# Side-chain swaps in a minibinder against a peroxiredoxin

The target was a thioredoxin-dependent peroxiredoxin from Betaproteobacteria, or possibly one domain of it.

Target sequence: MLKAGQAAPMFVLPDADMELIDIAHFQGRNSLILFFYPRDGAPCCTLQATDFSDHEDEFARLDCQIFGISRDDCLKHAEFRDEHGISVRLLSDEEGVACRQYGVWQAREVNGVRKYGIVRSTFVIDKQGVLRLALYGVNAKGHALEMLRVVKELNS

Starting binder, 87 residues: SEELEKRMKEAIEEYDERLKELVEKVDEIDARKFRREALKLYKEIMDKSGFDKATRDELFAVFLEKQRAALAEFEEKEEELERRRRR

The predicted pose of the binder on its target:
């Protein structure tokens, strides 16, 4: 699991339009919010993504870019985006590389069966590429506003 | 292998031809729908071809480049069609 103060792992992933997004490209200009979520279309994932999208302009005014990451492919991301009016960029980590780098791909026991999945987690990375916050197992409700407060404090 | 290279070429040619068909739908769909259909086409071709990951990663850049070119052509025709309708 990652800790605040370390260099954030960098990666390149395609978005819903197959555009390759290199998150290292934003160093020097933007802080980043990365939110990892279990899958497109689930109710809590939809709430989280739409809440971040509703506040995207406020984050942009603070020089903060927001990316949602799951293991869904680009087509599922495009359908999810269009169905729900999601404006934040959704990145496809089909192979789970970024998920493993961030320690969000974890085993859980469900009814006595071991299952792997993404633990809903959010990371705040400053303009120097340093991890300022690492939250594992977050609740989707009210989360975008909590992160907006965190980013405002980083800018003050 | 030569057999793999032939299969890759056939996939690229199929994508290119079907993208040209999508470009001609400029008075039926918009650019957002074009991008979604191009993504569906990419997934269809990759799924039916059975390529391994290394091959799909290699083809990703090629298919993206062709999608971008086709989208640019689509948007050009869309703009021209709008100009004619305003007159």
């Amino acid at each position: 699991m990652l800790k605040a103060g370390q260099a954030a792992p960098m990666f390149v992933l395609p978005d819903a339009d197959m555009e390759l997004i290199d998150i290292a490209h934003f160093q020097g200009r933007n802080s980043l919010i990365l939110f990892f979520y279990p899958r497109d279309g689930a109710p809590c994932c939809t709430l989280q993504a739409t809440d971040f999208s509703d506040h995207e302009d406020e984050f942009a005014r603070l020089d903060c870019q927001i990316f949602g990451i799951s293991r869904d492919d680009c087509l599922k991301h495009a359908e999810f985006r269009d169905e729900h009016g999601i404006s934040v960029r959704l990145l496809s980590d089909e192979e789970g590389v970024a998920c493993r780098q961030y320690g969000v791909w974890q085993a859980r026991e469900v009814n006595g069966v071991r299952k792997y999945g993404i633990v809903r987690s959010t990371f705040v990375i400053d303009k120097q590429g340093v991890l300022r916050l690492a939250l594992y197992g977050v609740n989707a409700k009210g989360h975008a506003l909590e992160m907006l407060r965190v980013v405002k404090e980083l800018n003050s | 292998s030569e057999e793999l290279e032939k299969r890759m070429k056939e996939a690229i040619e199929e994508y290119d031809e079907r993208l040209k068909e999508l470009v001609e739908k400029v008075d039926e769909i918009d650019a957002r729908k074009f991008r979604r259909e191009a993504l569906k086409l990419y997934k269809e071709i990759m799924d039916k071809s059975g390529f391994d990951k290394a091959t799909r990663d290699e083809l990703f850049a090629v298919f993206l480049e062709k999608q971008r070119a086709a989208l640019a052509e689509f948007e050009e025709k869309e703009e021209e069609l709008e100009r004619r309708r305003r007159r």

The site on the target comprised strand residues Pro14, Met18, Glu19 and Leu20, helix residues Cys74, Leu75, Ala78, Glu79 and Asp82, and loop residues Ala16, Asp17, Asp73 and Glu95. The binder faced it with its second and third helices.

All structures and effects on binding described here were computed, not measured in a laboratory. A script made each mutant from the best design up to that point, called the template, and every swap was in the binder.

## 1. Leu39→Tyr

Predicted binding worsened with Leu39→Tyr. On the binder's second helix, the leucine had rested against the target's Met18, Cys74 and Leu75. The mutant could not be placed reliably, perhaps because a large ring with a polar tip fitted poorly among these hydrophobic residues.

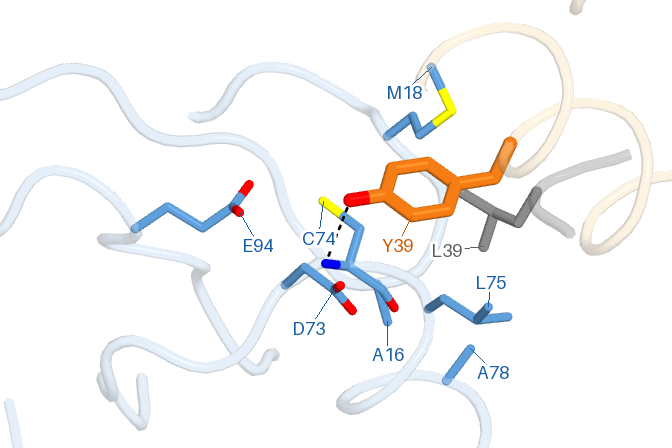
Leu39→Tyr near the target's Met18, Cys74 and Leu75, with the old side chain gray, the new one orange and target residues blue. Each close-up shows one of several predicted models, with close polar atoms joined by dashes; the discussion ignores those that don't recur across predictions.

## 2. Lys53→Asn

Put simply, Lys53→Asn was predicted to make the binder stick less tightly. The lysine, on the third helix, had lain against the target's Glu95. A shorter, neutral asparagine may have lost that reach and charge attraction, although the modelled complex was too uncertain to tell.

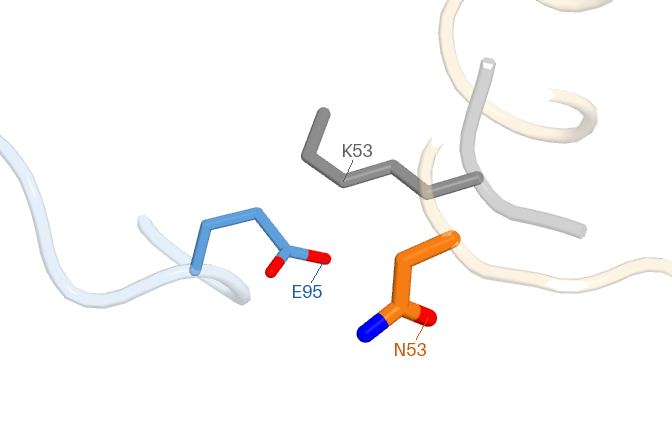
Lys53→Asn beside the target's Glu95.

## 3. Arg35→Tyr

The Arg35→Tyr mutant's computed affinity seemed lower than the template's. The second-helix arginine had only grazed the target's Asp17, yet no dependable binding arrangement emerged without it. Possibly its positive charge suited that acidic loop residue better than a neutral ring did.

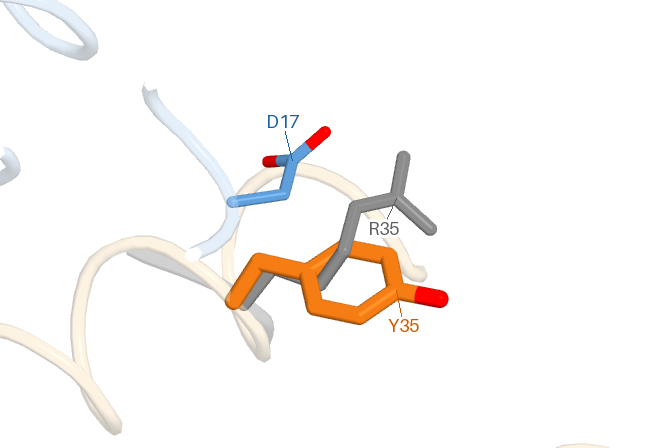
Arg35→Tyr overlaid on the template's pose, near the target's Asp17.

## 4. Arg32→His

Upon Arg32→His, the complex was predicted to form about as readily. The arginine, on the second helix, had leaned against the target's Asp82. Histidine kept that contact and added a hydrogen bond to the same residue, but with no evident benefit, so the template stayed unchanged.

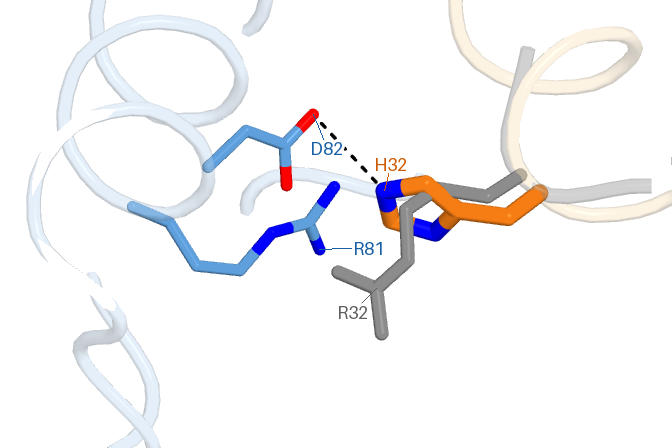
Arg32→His beside the target's Arg81 and Asp82.

## 5. Arg36→Pro

Arg36→Pro undermined the modelled interaction. The arginine had formed a salt bridge with the target's Asp82, whereas the mutant's position on the target was unresolved. Proline has neither a charge nor a backbone amide hydrogen, so it may have both removed the bridge and distorted the second helix.

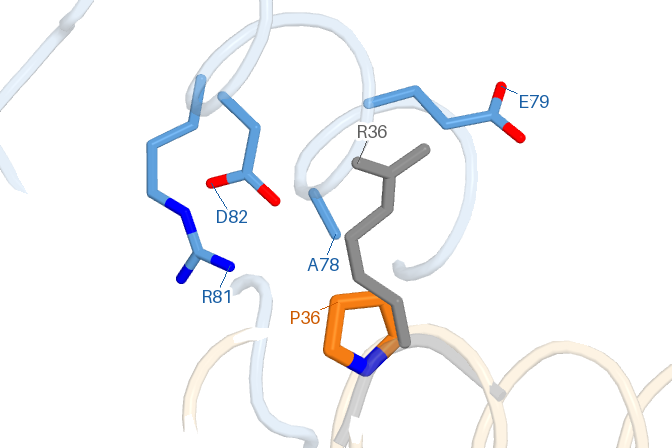
Arg36→Pro overlaid on the template's pose, near the target's Ala78, Glu79 and Asp82.

## 6. Leu39→Ile

Predicted binding improved greatly with Leu39→Ile, and this mutant became the template. Isoleucine touched the same target residues as leucine, Met18, Cys74 and Leu75, so the contacts alone did not explain the gain. The two are equally large and similarly hydrophobic, but isoleucine branches nearer the backbone. That shape may have fitted the patch better than either leucine or the bulkier tyrosine.

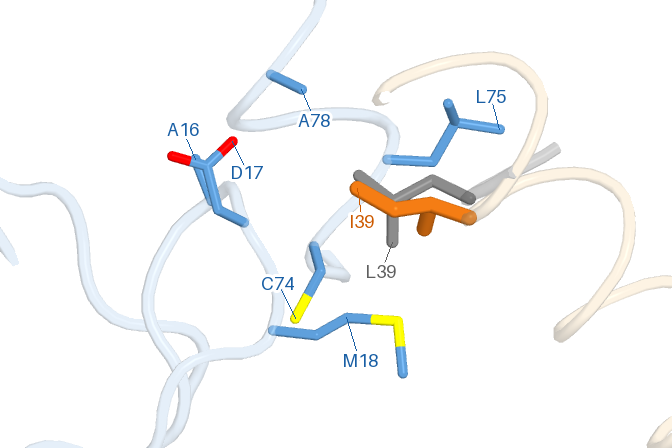
Leu39→Ile among the target's Met18, Cys74, Leu75 and Ala78.

## 7. Arg32→Pro

In short, Arg32→Pro left the binder predicted to stick much as before, and it was not kept. In the new template, the arginine made a salt bridge with the target's Asp82 and a hydrogen bond to its backbone. Proline merely brushed that residue, and the binder's Arg35 came close to the target's like-charged Arg81. Since these changes cost so little, the bonds at position 32 appeared dispensable.

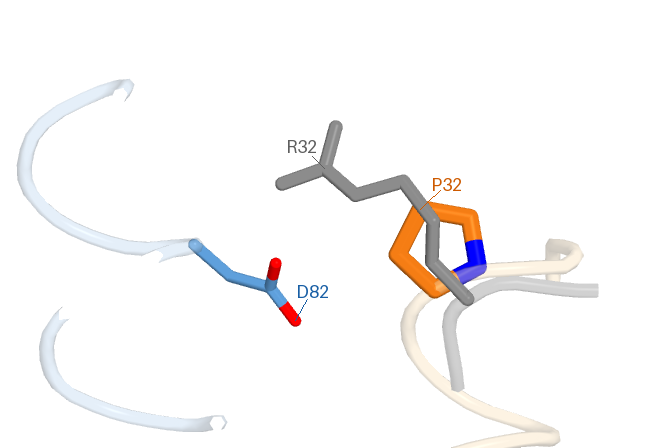
Arg32→Pro beside the target's Asp82.

## 8. Tyr42→Glu and Lys53→Gln

With Tyr42→Glu and Lys53→Gln together, computed affinity appeared far lower than the template's. The second-helix tyrosine had lain against the target's Met18, and the lysine against its Glu95. The mutant had no trustworthy placement. A carboxylate beside methionine and a lost positive charge beside glutamate were both plausible causes, but their effects could not be separated.

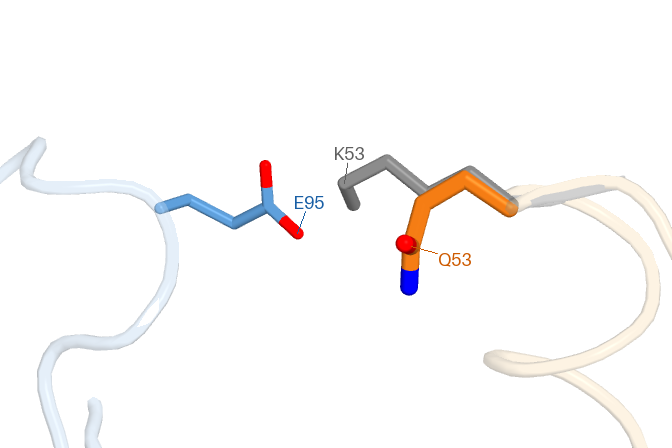
Lys53→Gln overlaid on the template's pose, near the target's Glu95.

## 9. Arg32→Lys

Upon Arg32→Lys, the modelled complex formed about as readily, and the template was retained. Lysine still rested against the target's Asp82 but made neither the salt bridge nor the backbone hydrogen bond. Together with histidine and proline, this suggested that the position was tolerant of quite different chemistry.

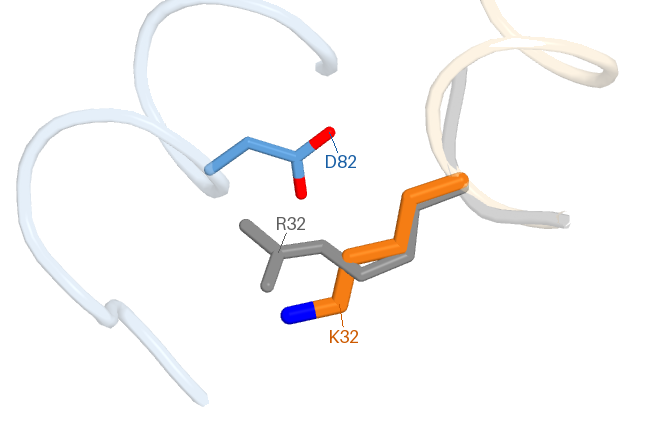
Arg32→Lys beside the target's Asp82.

## 10. Arg32→Lys and Phe60→Tyr

Arg32→Lys and Phe60→Tyr together strongly reinforced the predicted interaction, and both were carried into the template. On the third helix, tyrosine kept phenylalanine's contacts with the target's Met18 and Leu20 and added a hydrogen bond to the Met18 backbone. Lys32 again simply touched the target's Asp82, while the binder's Lys53 lost contact with the target's Glu95.

Because Arg32→Lys alone had made little difference, the gain most likely came from Tyr60. Its hydroxyl could anchor the ring to the target's strand without sacrificing hydrophobic contact.

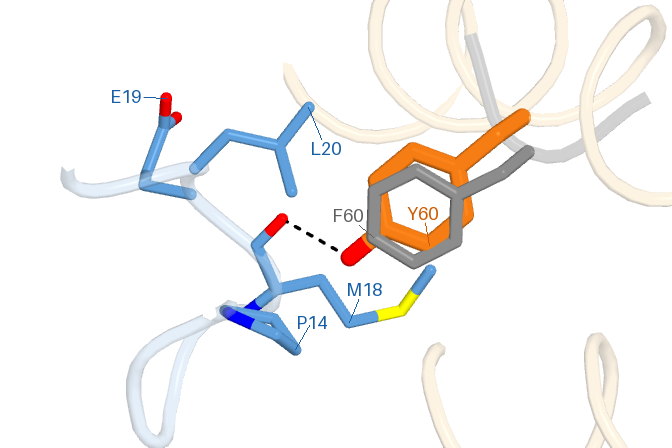
Phe60→Tyr near the target's Pro14, Met18, Glu19 and Leu20.

## 11. Leu64→Gly

Computed binding worsened sharply with Leu64→Gly. The third-helix leucine had covered the target's Met18 and Glu19, whereas glycine made no lasting contact. The binder's Arg68 also lost its salt bridge to the target's Glu19, and a new contact between the binder's Tyr60 and the target's Pro14 did not compensate. Removing the side chain probably left a gap and may have loosened the helix.

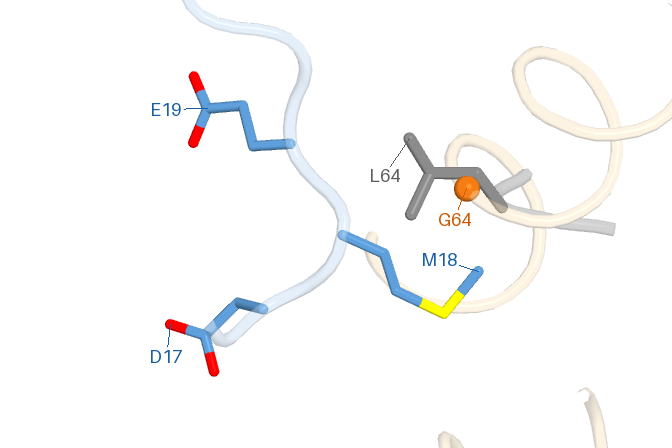
Leu64→Gly near the target's Asp17, Met18 and Glu19.

## 12. Gln67→Tyr

Put simply, Gln67→Tyr was expected to make the binder hold less tightly. The third-helix glutamine had skimmed the target's Asp17 and Met18, and tyrosine skimmed only Asp17. Elsewhere, the binder's Arg36, Ile39 and Lys53 gained contact with the target's Asp82, Cys74 and Glu95, respectively, while its Leu64 lost the target's Glu19. The larger ring may have shifted the binder, but the contacts gave no clear explanation.

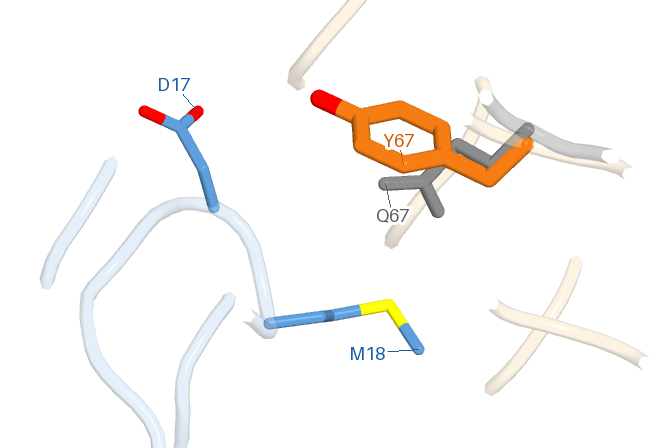
Gln67→Tyr beside the target's Asp17 and Met18.

## 13. Ile39→Leu and Ala61→Val

The mutant with Ile39→Leu and Ala61→Val had a far lower predicted affinity than the template. Leucine kept isoleucine's contacts with the target's Met18 and Leu75 and also reached Cys74. Neither residue at position 61, on the third helix, steadily touched the target. The earlier comparison of leucine and isoleucine made position 39 the likelier cause, though an indirect effect of valine could not be excluded.

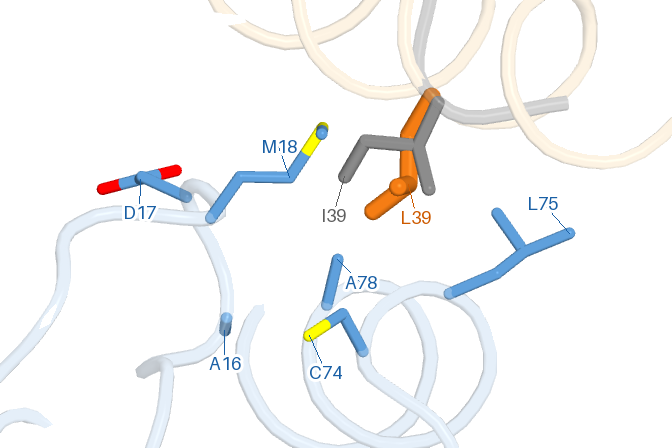
Ile39→Leu among the target's Met18, Cys74, Leu75 and Ala78.

## 14. Ile39→Leu and Tyr60→Phe

Upon Ile39→Leu and Tyr60→Phe, the complex was predicted to form far less readily. Leucine again added the target's Cys74 to its contacts. Phenylalanine touched the target's Pro14, Met18 and Leu20 but could not make the backbone hydrogen bond. The binder's Lys53 regained the target's Glu95, while its Arg36 and Leu64 lost the target's Ala78 and Glu19, respectively. The loss was consistent with undoing both earlier gains, although each swap's share was unknown.

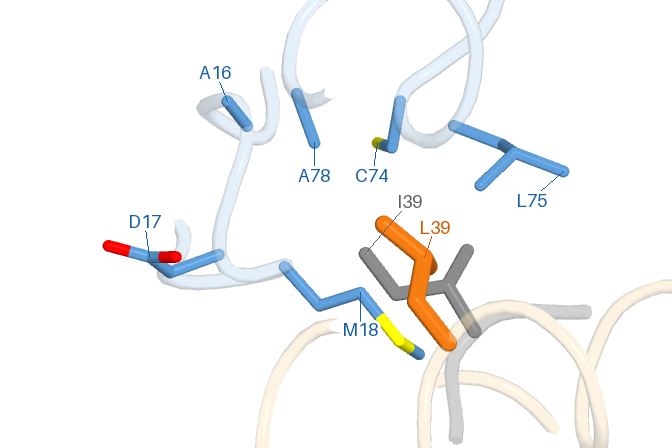
Ile39→Leu in this double mutant, near the target's Met18, Cys74 and Leu75.

## 15. Thr55→Ala

Thr55→Ala left the modelled interaction essentially undisturbed and was not adopted. Neither side chain at this third-helix position held any steady contact with the target, so the threonine hydroxyl presumably contributed little to the interface.

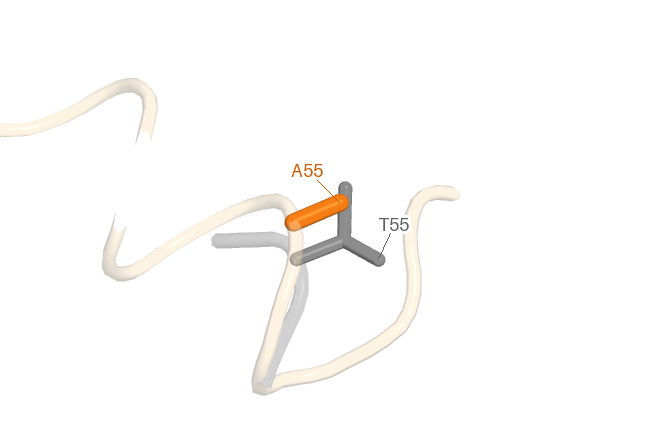
Thr55→Ala, with no target residue close enough to be drawn.

## 16. Glu37→Leu

Predicted binding held with Glu37→Leu, and the template stayed as it was. Neither glutamate nor leucine at this second-helix position engaged the target consistently, which probably explained why losing the charge mattered little. The binder's Ile39 picked up a contact with the target's Cys74, without apparent benefit.

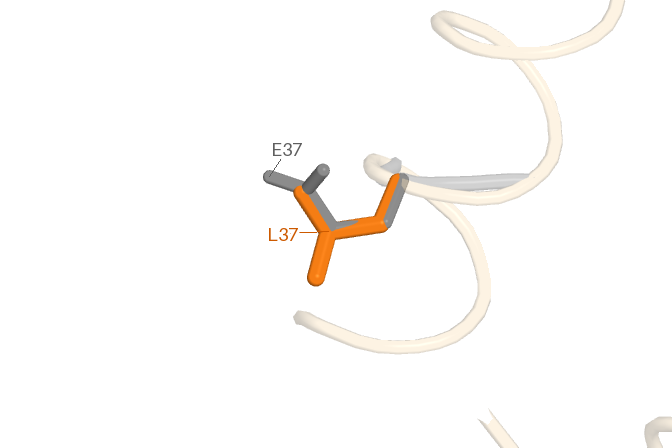
Glu37→Leu, with no target residue near enough to be shown.

## The final design and what the target wanted

The best design was mutant 10, carrying Arg32→Lys, Leu39→Ile and Phe60→Tyr. Its interface was modelled with confidence, and its predicted binding was far better than the starting binder's.

Final sequence: SEELEKRMKEAIEEYDERLKELVEKVDEIDAKKFRREAIKLYKEIMDKSGFDKATRDELYAVFLEKQRAALAEFEEKEEELERRRRR

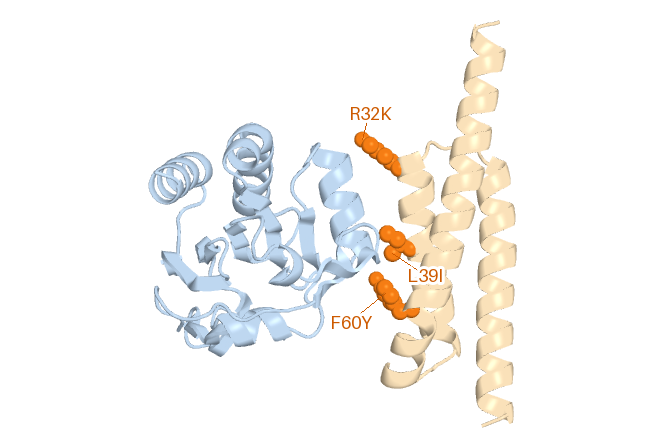
The whole final complex, with the target pale blue, the binder pale orange and the side chains that differ from the start as orange spheres.

The predictions favored a hydrophobic center built around the target's Met18, which the binder's Ile39, Tyr42, Tyr60 and Leu64 all touched. Position 39 did best with isoleucine, which also met the target's Leu75. Position 60 did best with tyrosine, whose ring lay against the target's Met18 and Leu20 while its hydroxyl could bond to the Met18 backbone. Position 64 favored leucine's bulk over glycine.

Around this center, the final model paired positive side chains with the target's acidic residues. The binder's Arg35, Arg36, Lys43 and Arg68 formed salt bridges with Asp17, Asp82, Asp73 and Glu19, respectively, though only the first two arginines were ever swapped. Positions 32, 37 and 55 tolerated the replacements tried.

The predictions argued against tyrosine at binder positions 35, 39 and 67, proline at 36, glycine at 64, asparagine at 53, and Glu42 combined with Gln53. Extra contacts alone were a poor guide, and the large predicted gains came with small changes in shape or hydrogen bonding beside the target's Met18.